Residue replacements in an antibody Fv against a Leptospira WGR domain protein

The target, a WGR domain protein from Leptospira, possibly one domain of it: MKHYLTFQDDKSDKFWQIEVSENSFTVTYGKTGTSGQTQIKTFDDKEICLKEAKKLLSEKLKKGYVETDPPISSTSSDSSKKKTQLPQKLLFLKQNQK

The starting Fv, with heavy and light variable domains: VH: QVQLVQSGAEVKKPGASVKVSCKASGYTFTSSQVQWVRQAPGQGLEWMGEIHLTNGKTEYTENFKDRVTMTRDTSTSTVYMELSSLRSEDTAVYYCARDKPGTAIPNYYAVWGQGTLVTVSS VL: DIQMTQSPSSLSASVGDRVTITCGASENIDDELNWYQQKPGKAPKLLIYGADKLADGVPSRFSGSGSGTDFTLTISSLQPEDFATYYCQNAYALPFTFGQGTKVEIK

In silico complex, binder last:
Amino acid sequence: MKHYLTFQDDKSDKFWQIEVSENSFTVTYGKTGTSGQTQIKTFDDKEICLKEAKKLLSEKLKKGYVETDPPISSTSSDSSKKKTQLPQKLLFLKQNQK
Amino acid sequence: QVQLVQSGAEVKKPGASVKVSCKASGYTFTSSQVQWVRQAPGQGLEWMGEIHLTNGKTEYTENFKDRVTMTRDTSTSTVYMELSSLRSEDTAVYYCARDKPGTAIPNYYAVWGQGTLVTVSS
Amino acid sequence: DIQMTQSPSSLSASVGDRVTITCGASENIDDELNWYQQKPGKAPKLLIYGADKLADGVPSRFSGSGSGTDFTLTISSLQPEDFATYYCQNAYALPFTFGQGTKVEIK
């Protein structure tokens, strides 16, 4: 489970990210364009961890955060998991696109 | 039951260093962050910084980043705050505080140490 | 840094009074605001987290409200043990700054 959210209004431009790994989840958040700050929470079992992570995600969505794609790193690995987002124009940013 | 027990009061001269300890009991030590907050006599609360107990990562305010070092010892469940180049205005009570373990709520600082008075005098 | 501004800095009140303390944030902090009570010689005690959620063991006469930049702590009927200094804290973004405090005194 991994989700990247943003919130923008006339006073704010911020992000919130959650990633679940086994019995732990990691939350990263801050002003958009910064590395932000990180919290790690560990639970006794995976089901509890996932349930609590989904609660946090739901709360952020209710506050007006929206799920978006995370910022693209120019040095990212070659994970070719391209999910649903079609480039509206031929953007040359993905030079290995086949 | 979660508790934080801090080291005893200290008297220091200007230019010295002080290292305050904060020992955790009654729960898993490495699951959260510890913040340090100080309070000068008759003044409000001042946030100094935090240390992540999982990995030892630290974040300090600009006012302290050149003089403060926070460390942890997972084998003794203890957090340390060291402040160097002491001045008379560093006279304060220093608190450690952490979130309640087992909760997903971030920055829920329900558990506080008893405070450590550091007096800096000529 | 996010500045937290409390109002008033002090107030005098009688037992049974309704007390309202405000806290303004210089930036939107959502609902990630804590309120603390502190008595002389004691560590701060968490009263409210997430702007409006009561911490464990805190009497229901305490309540919090607000989101974004404007927050309020209310004591519905002041008790003798409520004479203390109250602080808000930004719990959203580093540094987790405090308001300057509000001293509640017996009239």

The site combines strand and helix. The target's strands contribute Ser12, Lys14, Phe25, Val27, Tyr29 and the stretch from Gln37 to Thr42. Its helical part contributes Glu52, Lys55, Leu56, Glu59, Lys60 and Lys63, while Phe43, Asp44 and Tyr65 lie in loops.

All structures and binding effects described here are computed, and none is measured. Numbering is sequential along each chain, and binder residues are labeled heavy or light. Each design is made from, and compared with, the best design so far, called the parent.

Design 1. The replacement is heavy p.Pro106Leu, in CDR-H3. The starting Fv has no reliably placed pose, so the proline has no contacts to assign. The change is computed to be favorable and is carried forward. Leucine rests against target Val27, Gln39 and Lys41. Its nonpolar side chain probably gives the loop a foothold on the strands, and removing proline may also free the backbone.

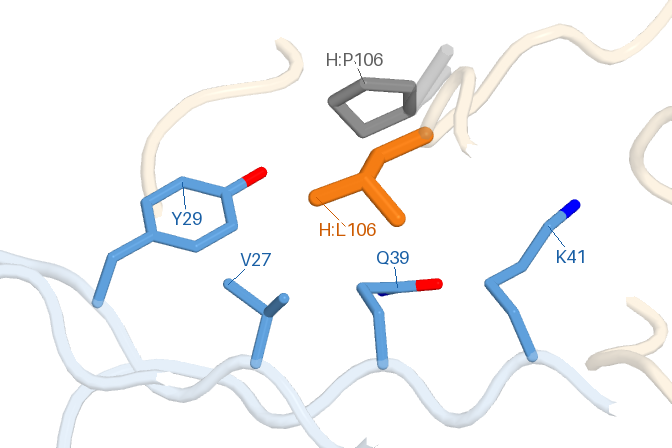
Heavy p.Pro106Leu is shown with target Val27, Tyr29, Gln39 and Lys41, with the old side chain gray, the new one orange and target residues blue. Throughout, dashed lines are the polar contacts of just the one model drawn; the discussion ignores those that don't recur across predictions.

Design 2. In CDR-L1, light p.Asp30Glu lengthens an acid that lies against target Lys14, forms a salt bridge with it and hydrogen-bonds to Tyr65. The result is computed to be favorable, and this design becomes the parent. Glutamate keeps those bonds, adds salt bridges to target Lys60 and Lys63, and leans on Tyr65. The extra methylene likely brings the charge within reach of more lysines. Contacts also shift elsewhere, with heavy Ala104, for example, gaining a backbone hydrogen bond to target Glu52.

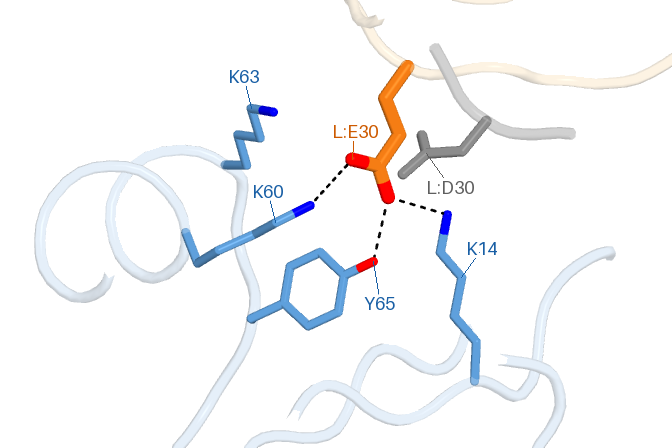
Light p.Asp30Glu is shown with target Lys14, Lys60, Lys63 and Tyr65.

Design 3. Light p.Leu94Arg alters a CDR-L3 residue that packs against target Gln37 and bonds to it through the backbone. The replacement is computed to be neutral, so the parent stays. Arginine retains these contacts and adds a side-chain hydrogen bond to Gln37. However, heavy Thr28, Ser31 and Gln33 lose hydrogen bonds to the target, which may cancel the gain.

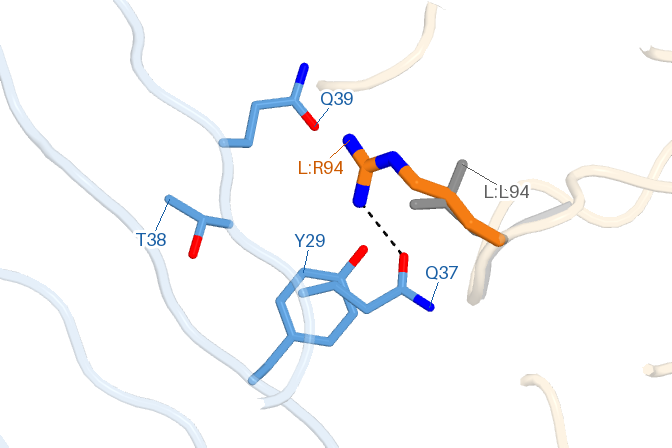
Light p.Leu94Arg is shown with target Tyr29, Gln37, Thr38 and Gln39.

Design 4. Heavy p.His52Leu replaces a CDR-H2 histidine that hydrogen-bonds to the backbone of target Thr38. This design is computed to be unfavorable and is dropped. Leucine only grazes Thr38, and heavy Ser31, Gln33 and Glu50 lose their bonds along the same strand. Exposed backbone suits a polar partner, which a hydrocarbon side chain presumably cannot replace.

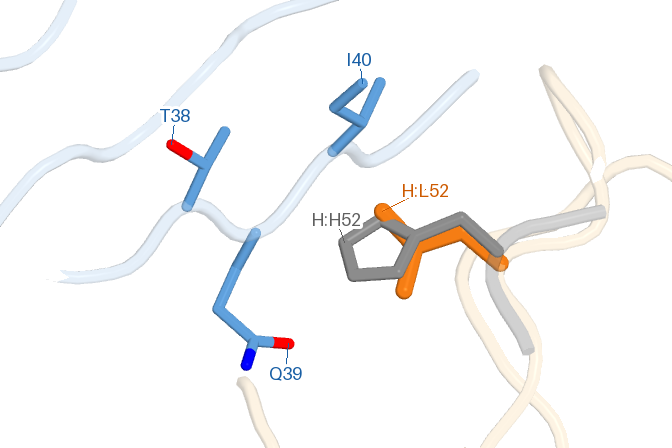
Heavy p.His52Leu is shown with target Thr38, Gln39 and Ile40.

Design 5. The CDR-H1 serine changed by heavy p.Ser32Ile makes only slight contact with target Ile40. The effect is computed to be unfavorable. Isoleucine finds no lasting partner, and neighboring heavy Ser31 loses its backbone-to-backbone hydrogen bond with target Thr42. The bulkier, branched side chain may disturb the shape of the loop.

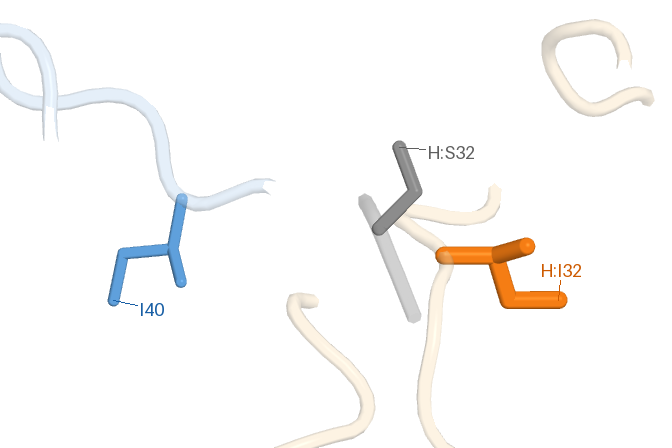
Heavy p.Ser32Ile is shown with target Ile40.

Design 6. Heavy p.Asn55Lys, in CDR-H2, acts on another residue that just brushes target Ile40. Relative to the parent, it is computed to be unfavorable. Lysine makes no stable contact, and heavy Thr28, Ser31 and Ala104 lose contacts with target Asp44, Thr42 and Glu52, respectively. Added positive charge may suit this lysine-rich target poorly, but the local contacts do not explain the loss.

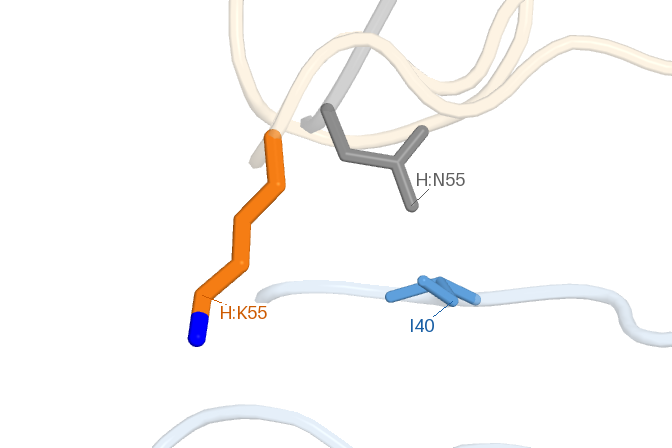
Heavy p.Asn55Lys is shown with target Ile40.

Design 7. With heavy p.Thr54Ile, the residue replaced is a CDR-H2 threonine lightly touching target Ile40 and Thr42. The outcome is computed to be neutral, and the parent is retained. Isoleucine packs against Ile40, while heavy Thr28 and Ser31 lose contact with target Asp44 and Thr42. Better nonpolar packing here seems to be offset nearby.

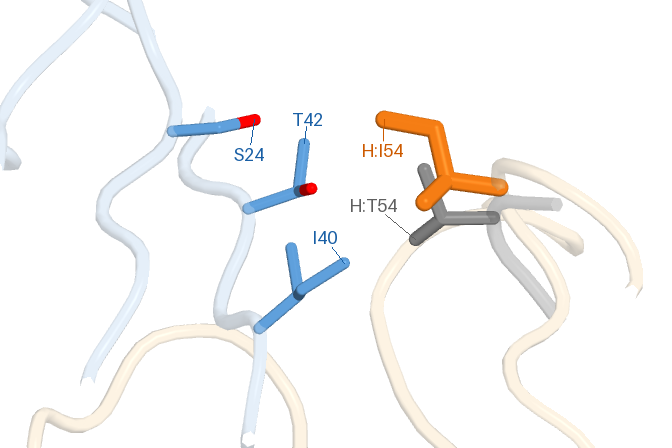
Heavy p.Thr54Ile is shown with target Ser24, Ile40 and Thr42.

Design 8. This design combines heavy p.Ala104Tyr/light p.Leu94Arg. The CDR-H3 alanine sits against target Phe25 and Glu52, with a backbone hydrogen bond to Glu52, and the leucine contacts target Gln37 as before. The pair is computed to be favorable, and both replacements pass into the new parent.

Tyrosine keeps the alanine's contacts, extends along target Lys55, Leu56 and Glu59, and hydrogen-bonds to Glu59. Arginine adds bonds to target Gln37 and the Thr38 backbone. Because arginine alone is neutral in design 3, the ring lying against the helix is the likelier source of the gain, although tyrosine is not tested alone.

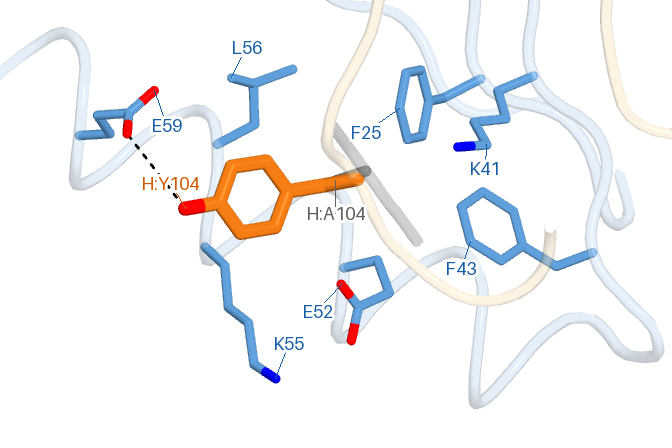
Heavy p.Ala104Tyr is shown with target Phe25, Lys41, Phe43, Glu52, Lys55, Leu56 and Glu59.

Design 9. Heavy p.Ile105Leu exchanges isomers at a CDR-H3 position whose backbone hydrogen-bonds to target Lys41. The exchange is computed to be strongly unfavorable. Leucine holds no consistent contact, and heavy Leu106 loses its packing against target Phe25. Isoleucine branches closer to the backbone, and that shape may hold the loop in position even without side-chain contact with the target.

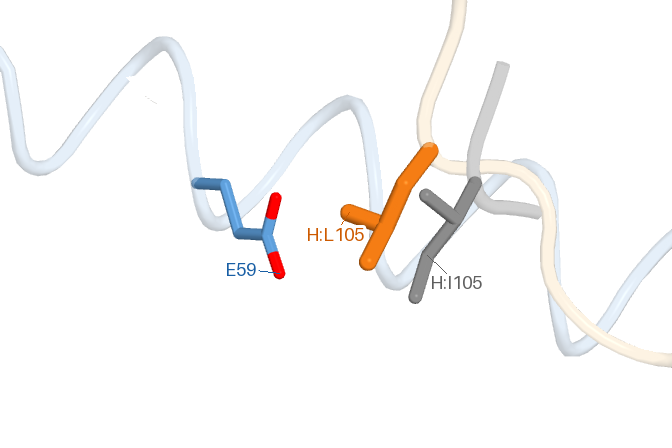
Heavy p.Ile105Leu is shown with target Glu59.

Design 10. Heavy p.Tyr104Asp puts an acid in place of the ring that spans target Phe25, Glu52, Lys55, Leu56 and Glu59. It is computed to be strongly unfavorable. The complex no longer settles into a dependable pose. Aspartate is probably too small and polar to cover this surface, and its charge would lie near Glu52 and Glu59.

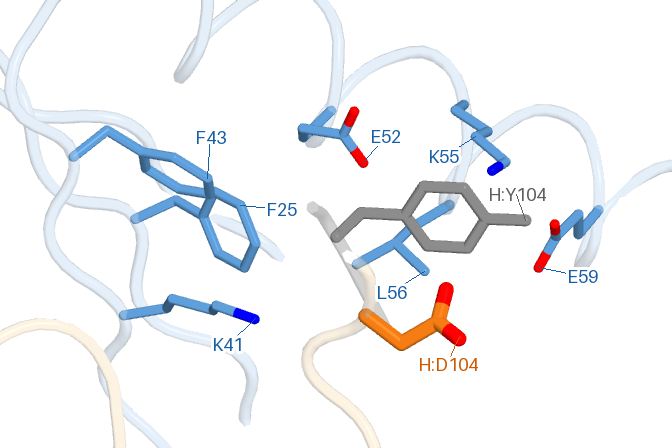
Heavy p.Tyr104Asp is shown with target Phe25, Lys41, Phe43, Glu52, Lys55, Leu56 and Glu59.

Design 11. In CDR-L3, light p.Ala93Glu enlarges a residue in marginal contact with target Tyr29 and Gln37. The replacement is computed to be favorable and enters the parent. Glutamate touches the same residues just as lightly, so the contacts do not account for the improvement.

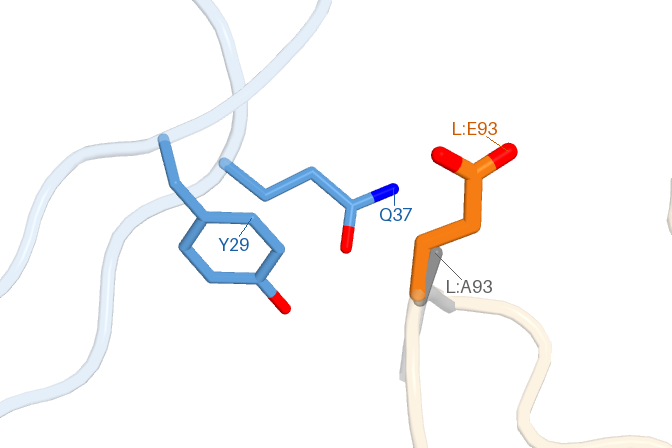
Light p.Ala93Glu is shown with target Tyr29 and Gln37.

Design 12. Heavy p.Asp99Ala removes a CDR-H3 carboxylate that hydrogen-bonds to target Gln39 and forms a salt bridge with Lys41. The design is computed to be unfavorable. Alanine makes no lasting contact, and heavy Ser31 comes away from target Thr42. A salt bridge gained between light Glu30 and target Lys63 apparently cannot make up for leaving Lys41 without this acidic partner.

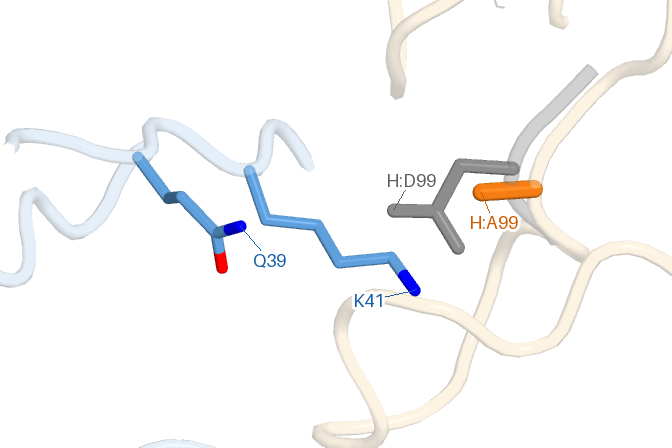
Heavy p.Asp99Ala is shown with target Gln39 and Lys41.

Design 13. Heavy p.Leu106Ile changes the branching of a side chain now packed against target Phe25, Gln39 and Lys41. The effect is computed to be strongly unfavorable. Isoleucine has no steady partner on the target, and heavy Thr54 loses its hydrogen bond to target Thr42. Hydrophobicity alone appears insufficient, and the fit likely depends on leucine branching farther from the backbone.

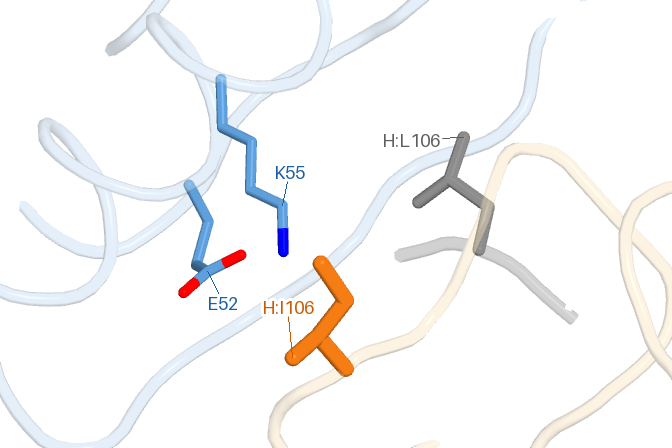
Heavy p.Leu106Ile is shown with target Glu52 and Lys55, with the old binder laid onto the new pose.

Design 14. In CDR-H1, heavy p.Gln33Lys replaces a glutamine that both packs against and hydrogen-bonds to target Gln39. This change is computed to be neutral and is not kept. Lysine preserves the hydrogen bond but not the packing, suggesting that either long polar side chain can serve here.

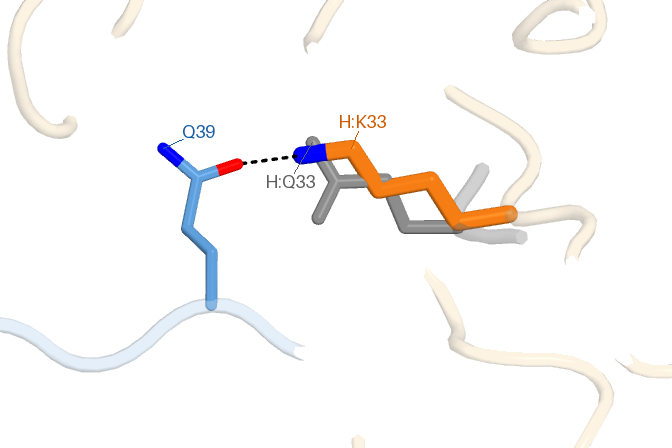
Heavy p.Gln33Lys is shown with target Gln39.

Design 15. Heavy p.Pro101Trp substitutes a large aromatic group for a CDR-H3 proline that skims target Lys41. The result is computed to be strongly unfavorable. Tryptophan merely grazes target Asp44. Light Glu30 loses its packing on target Tyr65, although heavy Leu106 and light Glu93 gain packing on target Val27 and Gln37. Proline may shape the loop, or tryptophan may be too large, and this design cannot distinguish the two.

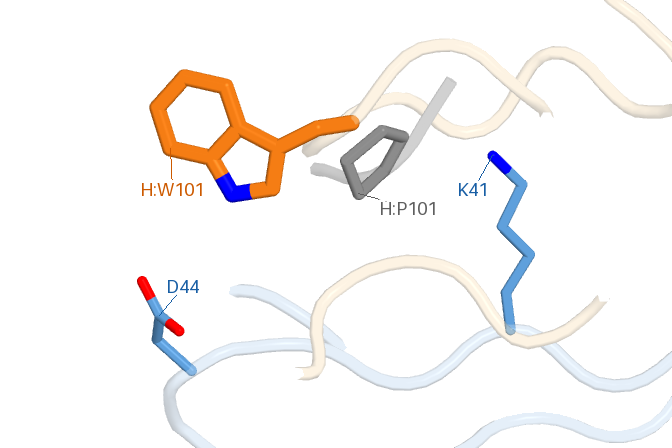
Heavy p.Pro101Trp is shown with target Lys41 and Asp44.

Design 16. Heavy p.Thr103Gly/p.Tyr104Phe changes adjacent CDR-H3 residues. The threonine backbone bonds to target Lys41, while the tyrosine lies on target Phe25, Glu52, Lys55 and Leu56 and bonds to Glu52 and Glu59. Together, the replacements are computed to be strongly unfavorable. Glycine scarcely reaches Lys41, phenylalanine packs only against Lys55, and heavy Ile105 loses its backbone bond to Lys41. A looser backbone, the missing hydroxyl or both could be responsible.

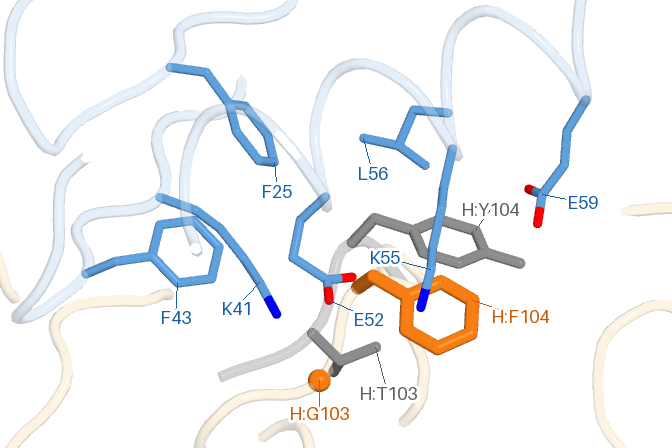
Heavy p.Thr103Gly/p.Tyr104Phe is shown with target Phe25, Lys41, Phe43, Glu52, Lys55, Leu56 and Glu59.

Design 17. Light p.Glu93Ile makes a nonpolar residue of the glutamate that lightly touches target Tyr29 and Gln37. The swap is computed to be neutral, leaving the parent in place. Isoleucine packs against both residues. Negative charge therefore seems unnecessary here, and a side chain larger than alanine may be what matters.

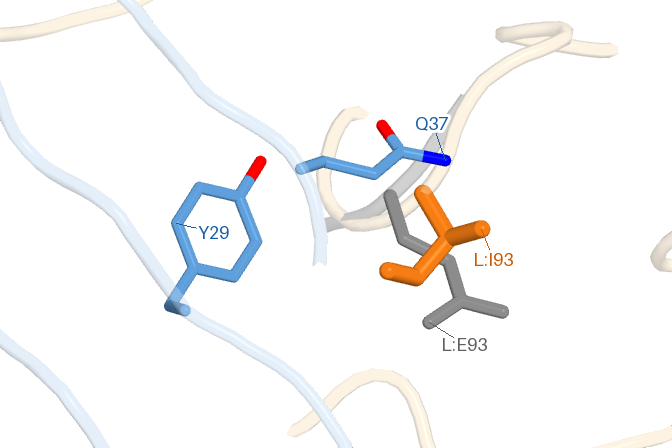
Light p.Glu93Ile is shown with target Tyr29 and Gln37.

Design 18. Heavy p.Ser31Ala removes the hydroxyl from a CDR-H1 serine resting against target Thr42. The replacement is computed to be neutral and is not adopted. Alanine forms a backbone-to-backbone hydrogen bond with Thr42, and light Glu30 gains a salt bridge to target Lys63. The hydroxyl appears dispensable, since the main chain can supply a contact.

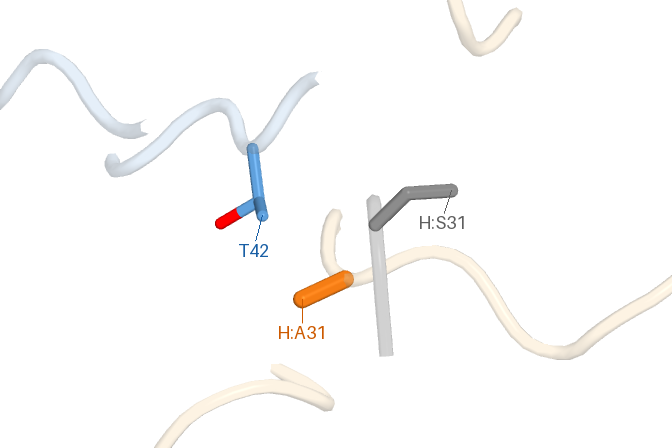
Heavy p.Ser31Ala is shown with target Thr42.

The best design overall is design 11, carrying heavy p.Ala104Tyr/p.Pro106Leu and light p.Asp30Glu/p.Ala93Glu/p.Leu94Arg. It is computed to be far more favorable than the start, and its interface is predicted with confidence.

Its sequence is: VH: QVQLVQSGAEVKKPGASVKVSCKASGYTFTSSQVQWVRQAPGQGLEWMGEIHLTNGKTEYTENFKDRVTMTRDTSTSTVYMELSSLRSEDTAVYYCARDKPGTYILNYYAVWGQGTLVTVSS VL: DIQMTQSPSSLSASVGDRVTITCGASENIEDELNWYQQKPGKAPKLLIYGADKLADGVPSRFSGSGSGTDFTLTISSLQPEDFATYYCQNAYERPFTFGQGTKVEIK

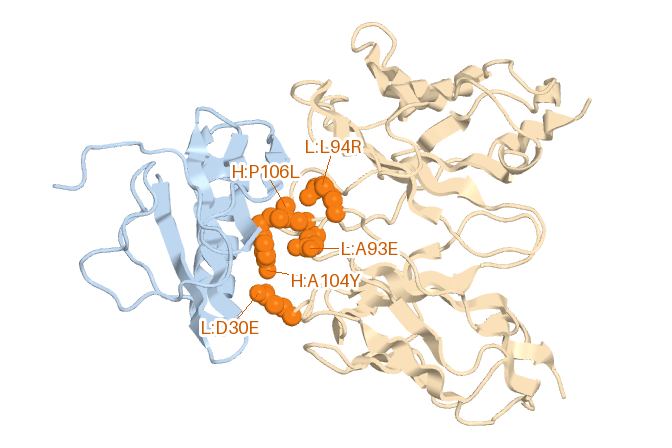
The whole final complex is shown with the target pale blue, the binder pale orange and the side chains that differ from the start as orange spheres.

Against this target, the predictions favor a precisely shaped CDR-H3. Heavy position 104 favors tyrosine, which bridges target Phe25 and the helix and bonds to Glu59. Heavy position 106 favors leucine against the strands, and heavy position 99 an acid facing target Gln39 and Lys41. The backbones of heavy Lys100, Thr103 and Ile105 also bond to Lys41, and a polar heavy His52 is preferred over leucine beside this strand.

On the light chain, the predictions favor glutamate at position 30 for the target's lysine cluster, where light Asp31 and Glu32 also form salt bridges. Light Arg94 bonds to target Tyr29, Gln37 and Gln39, though it brings no computed gain alone. There is some latitude in residue choice at light 93 and at heavy 31, 33 and 54.

The predictions argue most strongly against exchanging leucine and isoleucine at heavy 105 or 106, aspartate at heavy 104, tryptophan at heavy 101, and the glycine and phenylalanine pair at heavy 103 and 104. They also disfavor isoleucine at heavy 32, lysine at heavy 55, and alanine in place of the acid at heavy 99.